Researcher: The target is an archaeal winged helix-turn-helix domain-containing protein, or possibly one domain of it: MKGKKRERILRVLLNNPNGSLSQYRIAKEAGCTHVWVLKVLAKLEKKKLIKKTKIIDIQGLFSYWLEISNYPLYREYNIQNPLELLKTTPLKYALTTYYAESLTQHYLFPSRVDIYVQEQDLEAWHTLLTKNGLVGKGNTRILLDDEHVFYANQKKTDYRIVSTPQLILDLFREQGVAIEAAQMLMKKEYHDLIQ

The starting binder is a nanobody, numbered sequentially rather than by an antibody scheme: QVQLVETGGGLVQPGGSLKLSCAASGSISRIFKAGWYRQAPGKQRELVATMLGKKRTNSEDSVKGRFTISRDNAKNTVYLQMNSLKPEDTAVYYCNAMIMLLSSVQYWGQGTQVTVSS

Predicted structure:
Amino acid sequence: MKGKKRERILRVLLNNPNGSLSQYRIAKEAGCTHVWVLKVLAKLEKKKLIKKTKIIDIQGLFSYWLEISNYPLYREYNIQNPLELLKTTPLKYALTTYYAESLTQHYLFPSRVDIYVQEQDLEAWHTLLTKNGLVGKGNTRILLDDEHVFYANQKKTDYRIVSTPQLILDLFREQGVAIEAAQMLMKKEYHDLIQ
Amino acid sequence: QVQLVETGGGLVQPGGSLKLSCAASGSISRIFKAGWYRQAPGKQRELVATMLGKKRTNSEDSVKGRFTISRDNAKNTVYLQMNSLKPEDTAVYYCNAMIMLLSSVQYWGQGTQVTVSS
Repeated sequence: MKGKKRERILRVLLNNPNGSLSQYRIAKEAGCTHVWVLKVLAKLEKKKLIKKTKIIDIQGLFSYWLEISNYPLYREYNIQNPLELLKTTPLKYALTTYYAESLTQHYLFPSRVDIYVQEQDLEAWHTLLTKNGLVGKGNTRILLDDEHVFYANQKKTDYRIVSTPQLILDLFREQGVAIEAAQMLMKKEYHDLIQ
Repeated sequence: QVQLVETGGGLVQPGGSLKLSCAASGSISRIFKAGWYRQAPGKQRELVATMLGKKRTNSEDSVKGRFTISRDNAKNTVYLQMNSLKPEDTAVYYCNAMIMLLSSVQYWGQGTQVTVSS
């Protein structure tokens, strides 16, 4: 629980890097008590990662997030035309990793469809996916994590994707060539903090 | 700026155990990726294990289940626990780390010799 609340605060800060949000607003958007937000912000400031609510060390803050982040649970499927299913489904989702990166900057070959889904929709997703494919190692993963992963998600063409900070985190966690894509996104999104 | 120092190598009997340490010098607390590599005589350097952050680890198939990478951020140290050692594990073991997310710079230690022999 408390580890997830830290990730929520980091996600809010990284989506609002310039200090525009008060600590009270951060608490509201992260779904945390004000006391907990103060403790986390004080720790980040002691590490010289932020000043008040403004990010001053973007690389350090992402490194900290990578250190404390938990990997989502997932289920694998081999699906015919998984992107077409995403265009038509009423179920809430957010693409991440390869396809979200491709929709954003098109650096990686989009080889696997990774989507965050809501826990209450797991059976509906299983039914939809098994009508169009098989359970098992394949081209599609549904990911289950904290509901807050949907914070500030984006629409790109006909698809929903995670917020850019979440995409950067997920790409770093893929490693390999995805690290290069994460670095490109970080440089583009946070250029004022890096220059 | 950053120095990595490996310790814990030595001579061990087959079936034995060793724990390698890699200490980072200075006040560096933000190793985002760490790894252990080894190089046997006449062979190319090969990856043994890597660690991203504190929780994601990978090991080569030849050492999976026997070798475990870990880290202690308070001591700024990365470890390799080696169990059930075999003669084919004989090599110089090198620590590797990446510190800055936006840099391709990798830091290497000088290596520590591990010899598995009766």

What does the site look like?

Modeller: It draws on two stretches of the target, both mostly helical. One runs from Gln59 to Tyr71 and includes Phe62, Leu66 and Glu67. The other runs from Phe172 to Ile194 and includes Gln175, Ile179, Gln183 and Met186. All structures and binding changes here are computed predictions, not laboratory measurements. The starting nanobody, our first baseline, cannot be placed on the target with confidence.

Researcher: Round one changes the binder's lysine 33 to isoleucine in CDR1 and leucine 52 to phenylalanine in CDR2. What happens?

Modeller: The design ranks worse. It trades a charge for a branched hydrocarbon and adds an aromatic ring, but neither version has a reliable pose, so contacts cannot explain the drop.

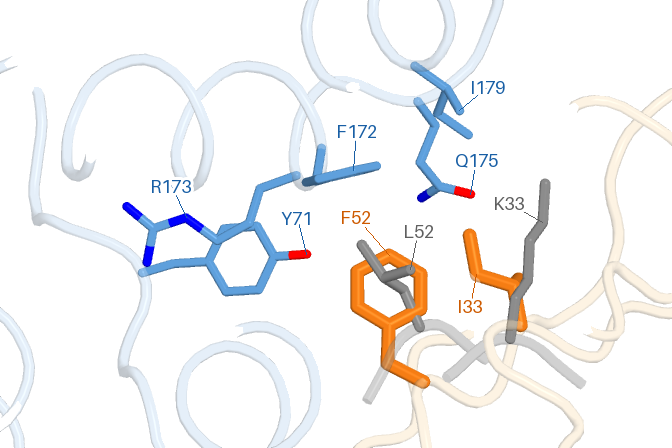
Leucine 52 to phenylalanine and lysine 33 to isoleucine, with old side chains gray, new ones orange, and target residues including Phe172, Gln175 and Ile179 blue. Dashes in these pictures mark polar contacts in a single prediction; only those that persist from model to model count as bonds in the text.

Researcher: What about glycine 53 to lysine, in CDR2?

Modeller: Predicted binding is weaker. A long, positive side chain appears where there was none, and the binder's placement stays uncertain.

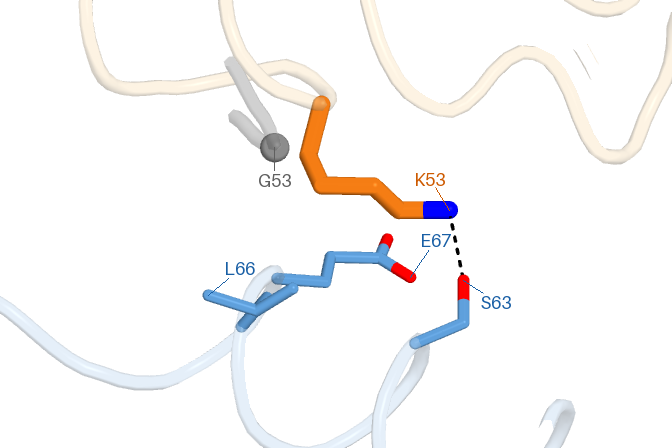
Glycine 53 to lysine, with target Ser63, Leu66 and Glu67.

Researcher: Round three combines leucine 52 to glutamine and asparagine 58 to glycine in CDR2 with leucine 101 to phenylalanine and leucine 102 to phenylalanine in CDR3.

Modeller: That is a poorer predicted binder. CDR2 loses a hydrophobic side chain while CDR3 gains rings. With four replacements and no dependable structure, none can be singled out.

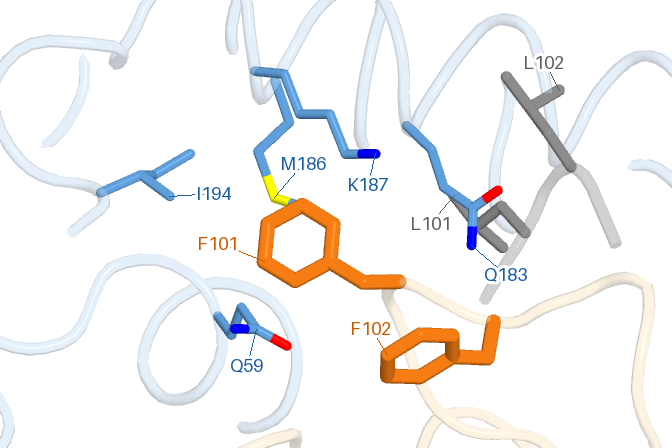
Leucines 101 and 102 to phenylalanine, with target Gln59, Gln183, Met186, Lys187 and Ile194.

Researcher: And lysine 55 to glutamine in CDR2, with leucine 102 to histidine?

Modeller: It ranks worse than the baseline. One replacement removes a charge and the other makes CDR3 more polar, but there are no trustworthy contacts to interpret.

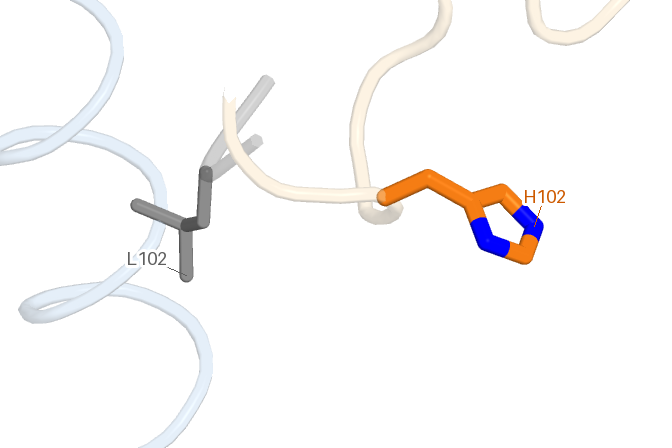
Leucine 102 to histidine, with no target residue near enough to draw.

Researcher: Round five changes leucine 101 to tryptophan and serine 103 to proline.

Modeller: Predicted binding weakens. Tryptophan adds bulk and proline restricts the CDR3 backbone, and the binder still finds no clear position. The starting sequence remains the baseline.

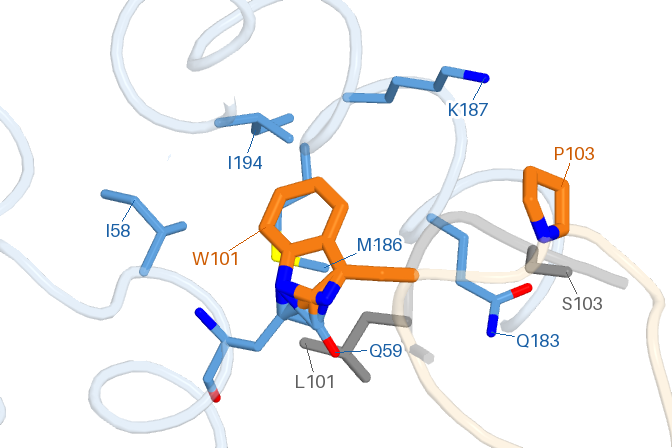
Leucine 101 to tryptophan and serine 103 to proline, with target residues including Gln59, Gln183 and Met186.

Researcher: What does leucine 101 to isoleucine do?

Modeller: It ranks better and becomes the baseline. There is now a credible pose, in which Ile101 rests against the target's Gln59, Phe62 and Phe172 while its backbone hydrogen bonds to Gln183. Isoleucine is the same size as leucine but branches nearer the backbone, so the gain probably comes from shape, either in fitting this aromatic patch or in steadying the loop.

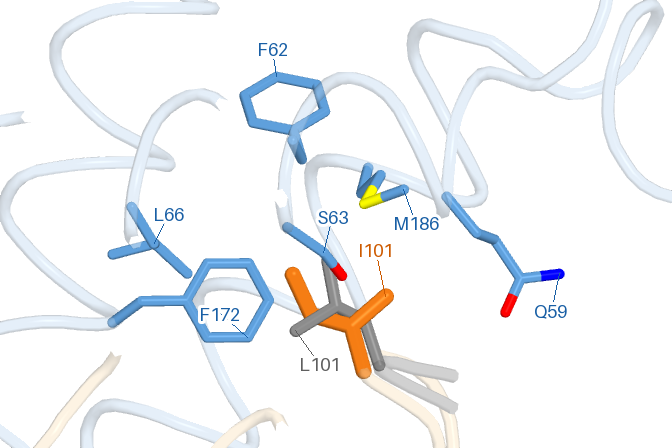
Leucine 101 to isoleucine, with target residues including Gln59, Phe62 and Phe172.

Researcher: With Ile101 in place, round seven changes glycine 53 to aspartate.

Modeller: Predicted binding is far weaker. Gly53 only grazes the target's Leu66 and Glu67, and with aspartate the pose becomes unreliable. A carboxylate plausibly sits badly beside a hydrophobic residue and another acid. Lysine also ranks worse here, on the starting sequence, so the trouble may be charge of either sign.

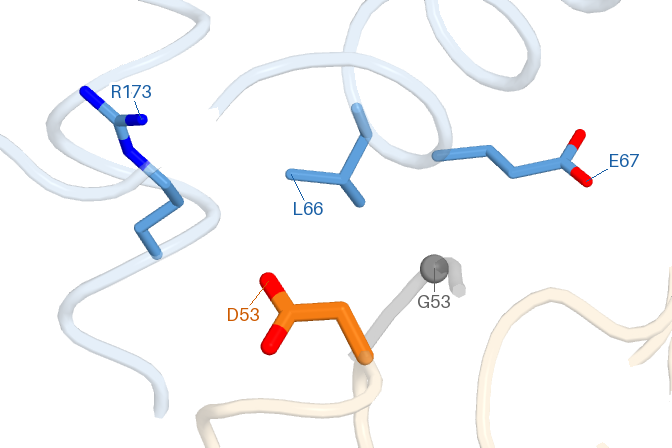
Glycine 53 to aspartate, with target Leu66, Glu67 and Arg173.

Researcher: Round eight has phenylalanine 32 to tyrosine, glycine 53 to aspartate, lysine 54 to glutamine and serine 103 to arginine.

Modeller: This ranks far worse and cannot be placed reliably. In the baseline, Phe32 of CDR1 lies against the target's Leu66, Phe172 and Ile179, a hydrophobic patch where a hydroxyl might be unwelcome. Lys54 leans on target Glu67, and the Ser103 backbone hydrogen bonds to target Gln183. Since Asp53 causes a large drop alone, the round says little about the other replacements.

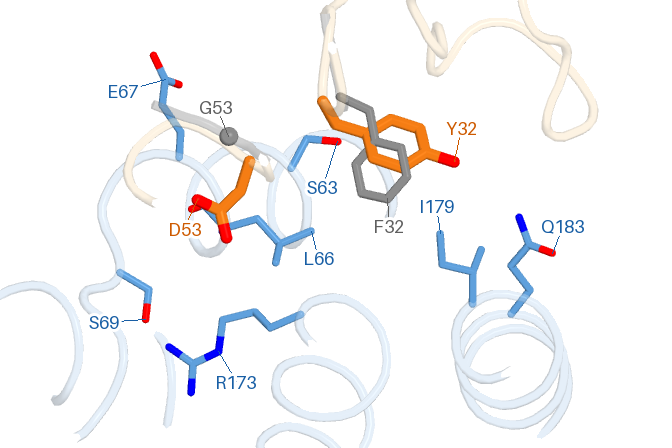
Phenylalanine 32 to tyrosine and glycine 53 to aspartate, with target residues including Leu66, Glu67 and Ile179.

Researcher: How does leucine 102 to phenylalanine fare by itself?

Modeller: It gives a much poorer predicted binder, with no settled pose. Leu102 nestles among the target's Gln59, Gln183, Met186, Lys187 and Ile194. Phenylalanine is hydrophobic too, which suggests that its larger, flat ring is the wrong shape for that space.

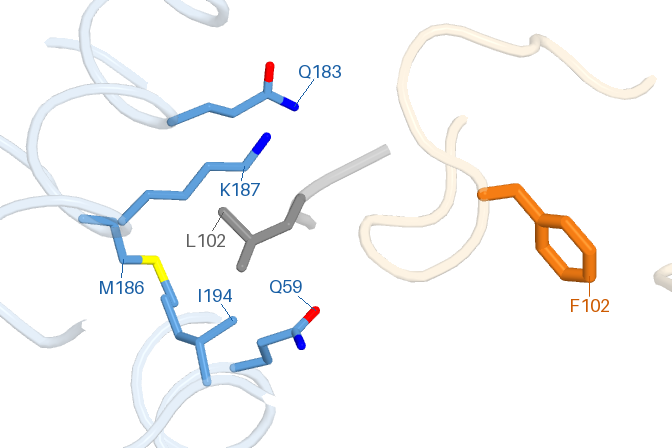
Leucine 102 to phenylalanine, with target Gln59, Gln183, Met186, Lys187 and Ile194.

Researcher: Round ten is leucine 52 to lysine.

Modeller: Predicted binding falls sharply. Leu52 contacts the target's Leu66 and Arg173, whereas the lysine variant has no dependable placement. A likely reason is that it brings a positive charge to a hydrophobic contact next to an arginine.

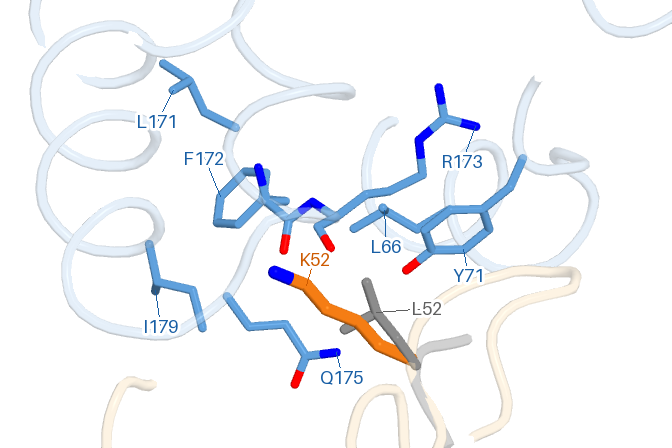
Leucine 52 to lysine, with target residues including Leu66, Phe172 and Arg173.

Researcher: And leucine 102 to histidine, alone this time?

Modeller: It ranks far below the baseline. Leucine's fit against target Met186, Ile194 and their neighbours gives way to an uncertain pose. Histidine is both flat and polar, and together with the phenylalanine result it points to a preference for an aliphatic side chain.

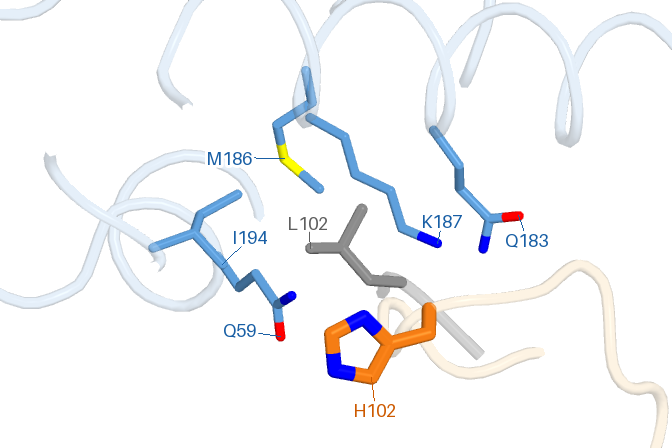
Leucine 102 to histidine, with target Gln59, Gln183, Met186, Lys187 and Ile194.

Researcher: Round twelve changes lysine 33 to glutamine, leucine 52 to serine, glycine 53 to arginine and leucine 102 to tyrosine.

Modeller: Predicted binding is much weaker, and the pose is no longer trustworthy. The baseline's Lys33 lies along target Gln175 and hydrogen bonds to it. This round replaces that residue, shrinks the hydrophobic side chain at 52, adds charge at 53 and puts a ring at 102. Any of these could contribute.

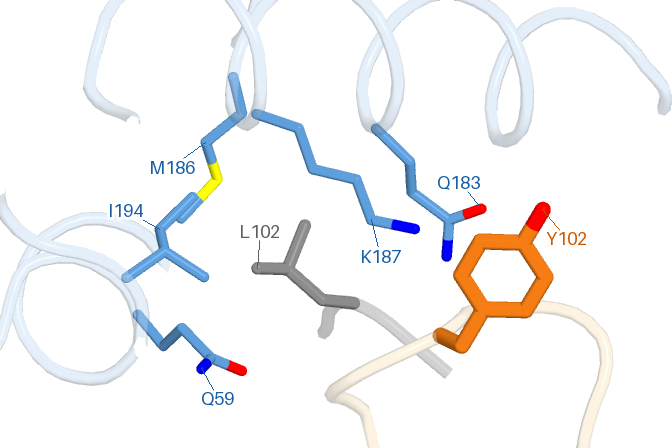
Leucine 102 to tyrosine, with target Gln59, Gln183, Met186, Lys187 and Ile194.

Researcher: What about lysine 33 to glutamine with leucine 102 to asparagine?

Modeller: The pair makes a far poorer predicted binder, without a clear placement. Asparagine is close to leucine in shape but polar, so it may be a poor partner for the target's Met186 and Ile194. Losing Lys33's contact with target Gln175 could matter too.

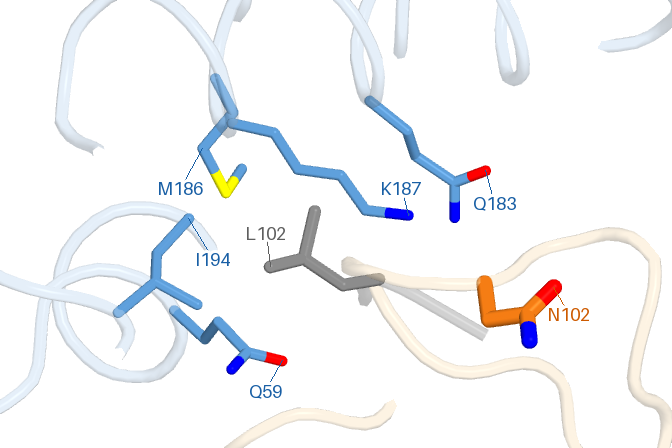
Leucine 102 to asparagine, with target Gln59, Gln183, Met186, Lys187 and Ile194.

Researcher: Round fourteen takes phenylalanine 32 to leucine, leucine 52 to arginine, arginine 56 to lysine and leucine 102 to tyrosine.

Modeller: It ranks much worse, and its contacts cannot be read with confidence. In the baseline, Phe32 and Leu52 both meet target Leu66, and Arg56 lies against target Tyr71. A positive charge at 52 and a ring at 102 each resemble a single replacement that lowers the ranking, making them suspects, though neither is isolated here.

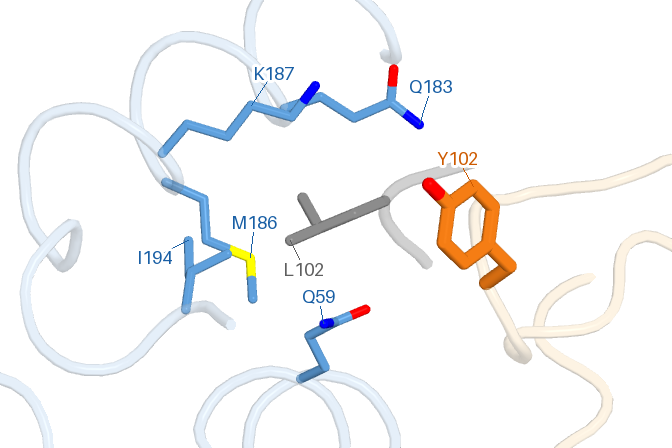
Leucine 102 to tyrosine, with target residues including Gln183, Met186 and Ile194.

Researcher: Next come lysine 33 to tyrosine, leucine 52 to alanine, glycine 53 to valine and arginine 56 to proline.

Modeller: Predicted binding is weaker, and the pose is uncertain. These replacements affect residues that meet the target's Gln175, Leu66, Arg173 and Tyr71. Alanine may be too small to stand in for Leu52, but its effect cannot be separated from the rest. The baseline still carries only the Ile101 replacement.

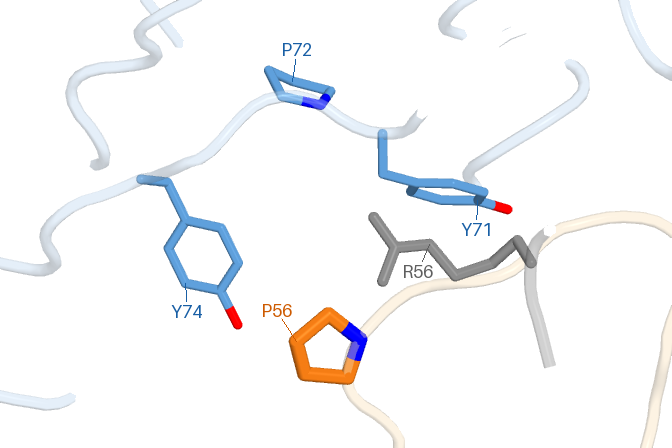
Arginine 56 to proline, with target Tyr71, Pro72 and Tyr74.

Researcher: Round sixteen changes lysine 55 to tyrosine.

Modeller: Predicted binding is stronger, and Tyr55 is kept. Lys55 touches target Ile68 and hydrogen bonds to its backbone, while the tyrosine lies against target Tyr71 instead. Nearby contacts shift as well. The binder's Thr50 gains a hydrogen bond to target Gln175, Leu52 exchanges target Arg173 for Phe172 and Gln175, and Arg56 stops packing against target Tyr71. The aromatic pairing may help CDR2 settle more favorably, although the gain could come from any part of that rearrangement.

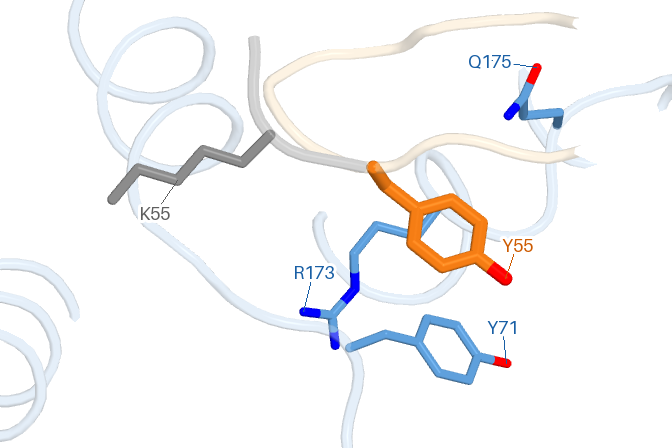
Lysine 55 to tyrosine, with target Tyr71, Arg173 and Gln175.

Researcher: What follows from isoleucine 28 to serine in CDR1 and threonine 57 to arginine in CDR2?

Modeller: The design ranks better, so both join the baseline. Thr57 only brushes target Gln175, whereas Arg57 hydrogen bonds to the backbone of target Glu174. Elsewhere, the binder's Asn73 loses its hydrogen bond to target Glu67. Position 28 makes no consistent target contact before or after. Arginine's reach and ability to donate hydrogen bonds offer the more visible explanation, but neither replacement is tested alone.

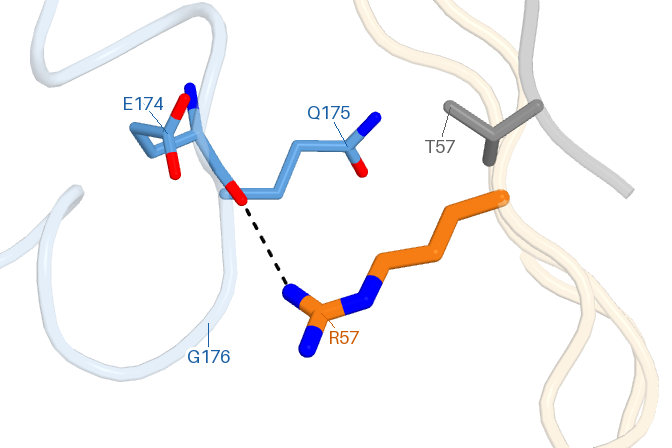
Threonine 57 to arginine, with target Glu174, Gln175 and Gly176.

Researcher: Round eighteen combines lysine 33 to tyrosine, leucine 52 to valine, glycine 53 to isoleucine and arginine 56 to proline.

Modeller: This is a better predicted binder, and all four are carried forward. Tyr33 contacts target Ile179, as Lys33 does in the preceding baseline. Val52 keeps leucine's contacts with target Gln175 and Ile179 but gives up Leu66 and Phe172. Ile53 presses against target Leu66 and Glu67, where glycine hardly reaches Leu66, and Pro56 only skims target Tyr71 and Gln175. New hydrogen bonds join Lys54 to the backbone of target Glu67, Tyr55 to the backbone of target Leu66, and the Leu102 backbone to target Gln59.

Position 53 may be taking over hydrophobic packing from position 52. Round fifteen shares Tyr33 and Pro56 yet ranks worse, but it has smaller residues at 52 and 53 and lacks Ser28, Tyr55 and Arg57. Either side chain size or the different baseline could account for the contrast.

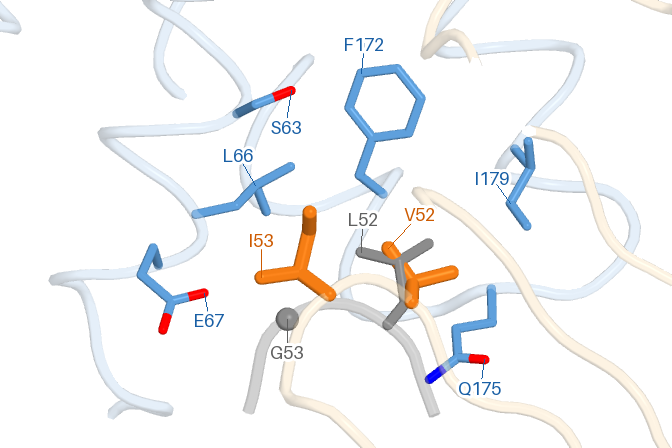
Leucine 52 to valine and glycine 53 to isoleucine, with target residues including Leu66, Glu67, Gln175 and Ile179.

Researcher: Which design is best overall?

Modeller: The one from round eighteen, which ranks far better than the start and has a confidently predicted interface. It carries Ser28, Tyr33, Val52, Ile53, Tyr55, Pro56, Arg57 and Ile101: QVQLVETGGGLVQPGGSLKLSCAASGSSSRIFYAGWYRQAPGKQRELVATMVIKYPRNSEDSVKGRFTISRDNAKNTVYLQMNSLKPEDTAVYYCNAMIMILSSVQYWGQGTQVTVSS

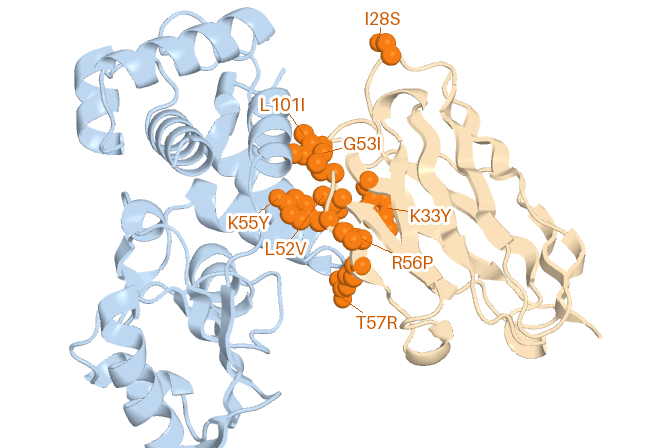
The whole final complex, with the target pale blue, the binder pale orange and side chains that differ from the start as orange spheres.

Researcher: So what does this target want from a binder?

Modeller: In CDR3, the predictions favor branched aliphatic side chains. Ile101 meets the target's Gln59, Phe172 and Met186, and Leu102 sits by its Met186, Lys187 and Ile194. Their backbones hydrogen bond to target Gln183 and Gln59, respectively. In CDR1, the rings of Phe32 and Tyr33 cover target Phe172 and Ile179, though neither position is varied alone.

In CDR2, they favor tyrosine at 55, which lies against the target's Leu66, Tyr71 and Arg173 and hydrogen bonds to its backbone at Leu66 and Ser69. The best design has aliphatic residues at 52 and 53, with hydrogen bonding groups around them. Thr50 bonds to target Gln175, Lys54 to target Asn70 and the nearby backbone, and Arg57 to the backbone of target Glu174.

Of the retained replacements, only Ile101 and Tyr55 improve predicted binding in rounds of their own, and the others are supported as combinations. The clearest things to avoid, on these predictions, are a ring at 102, a positive charge at 52 and a charged side chain at 53.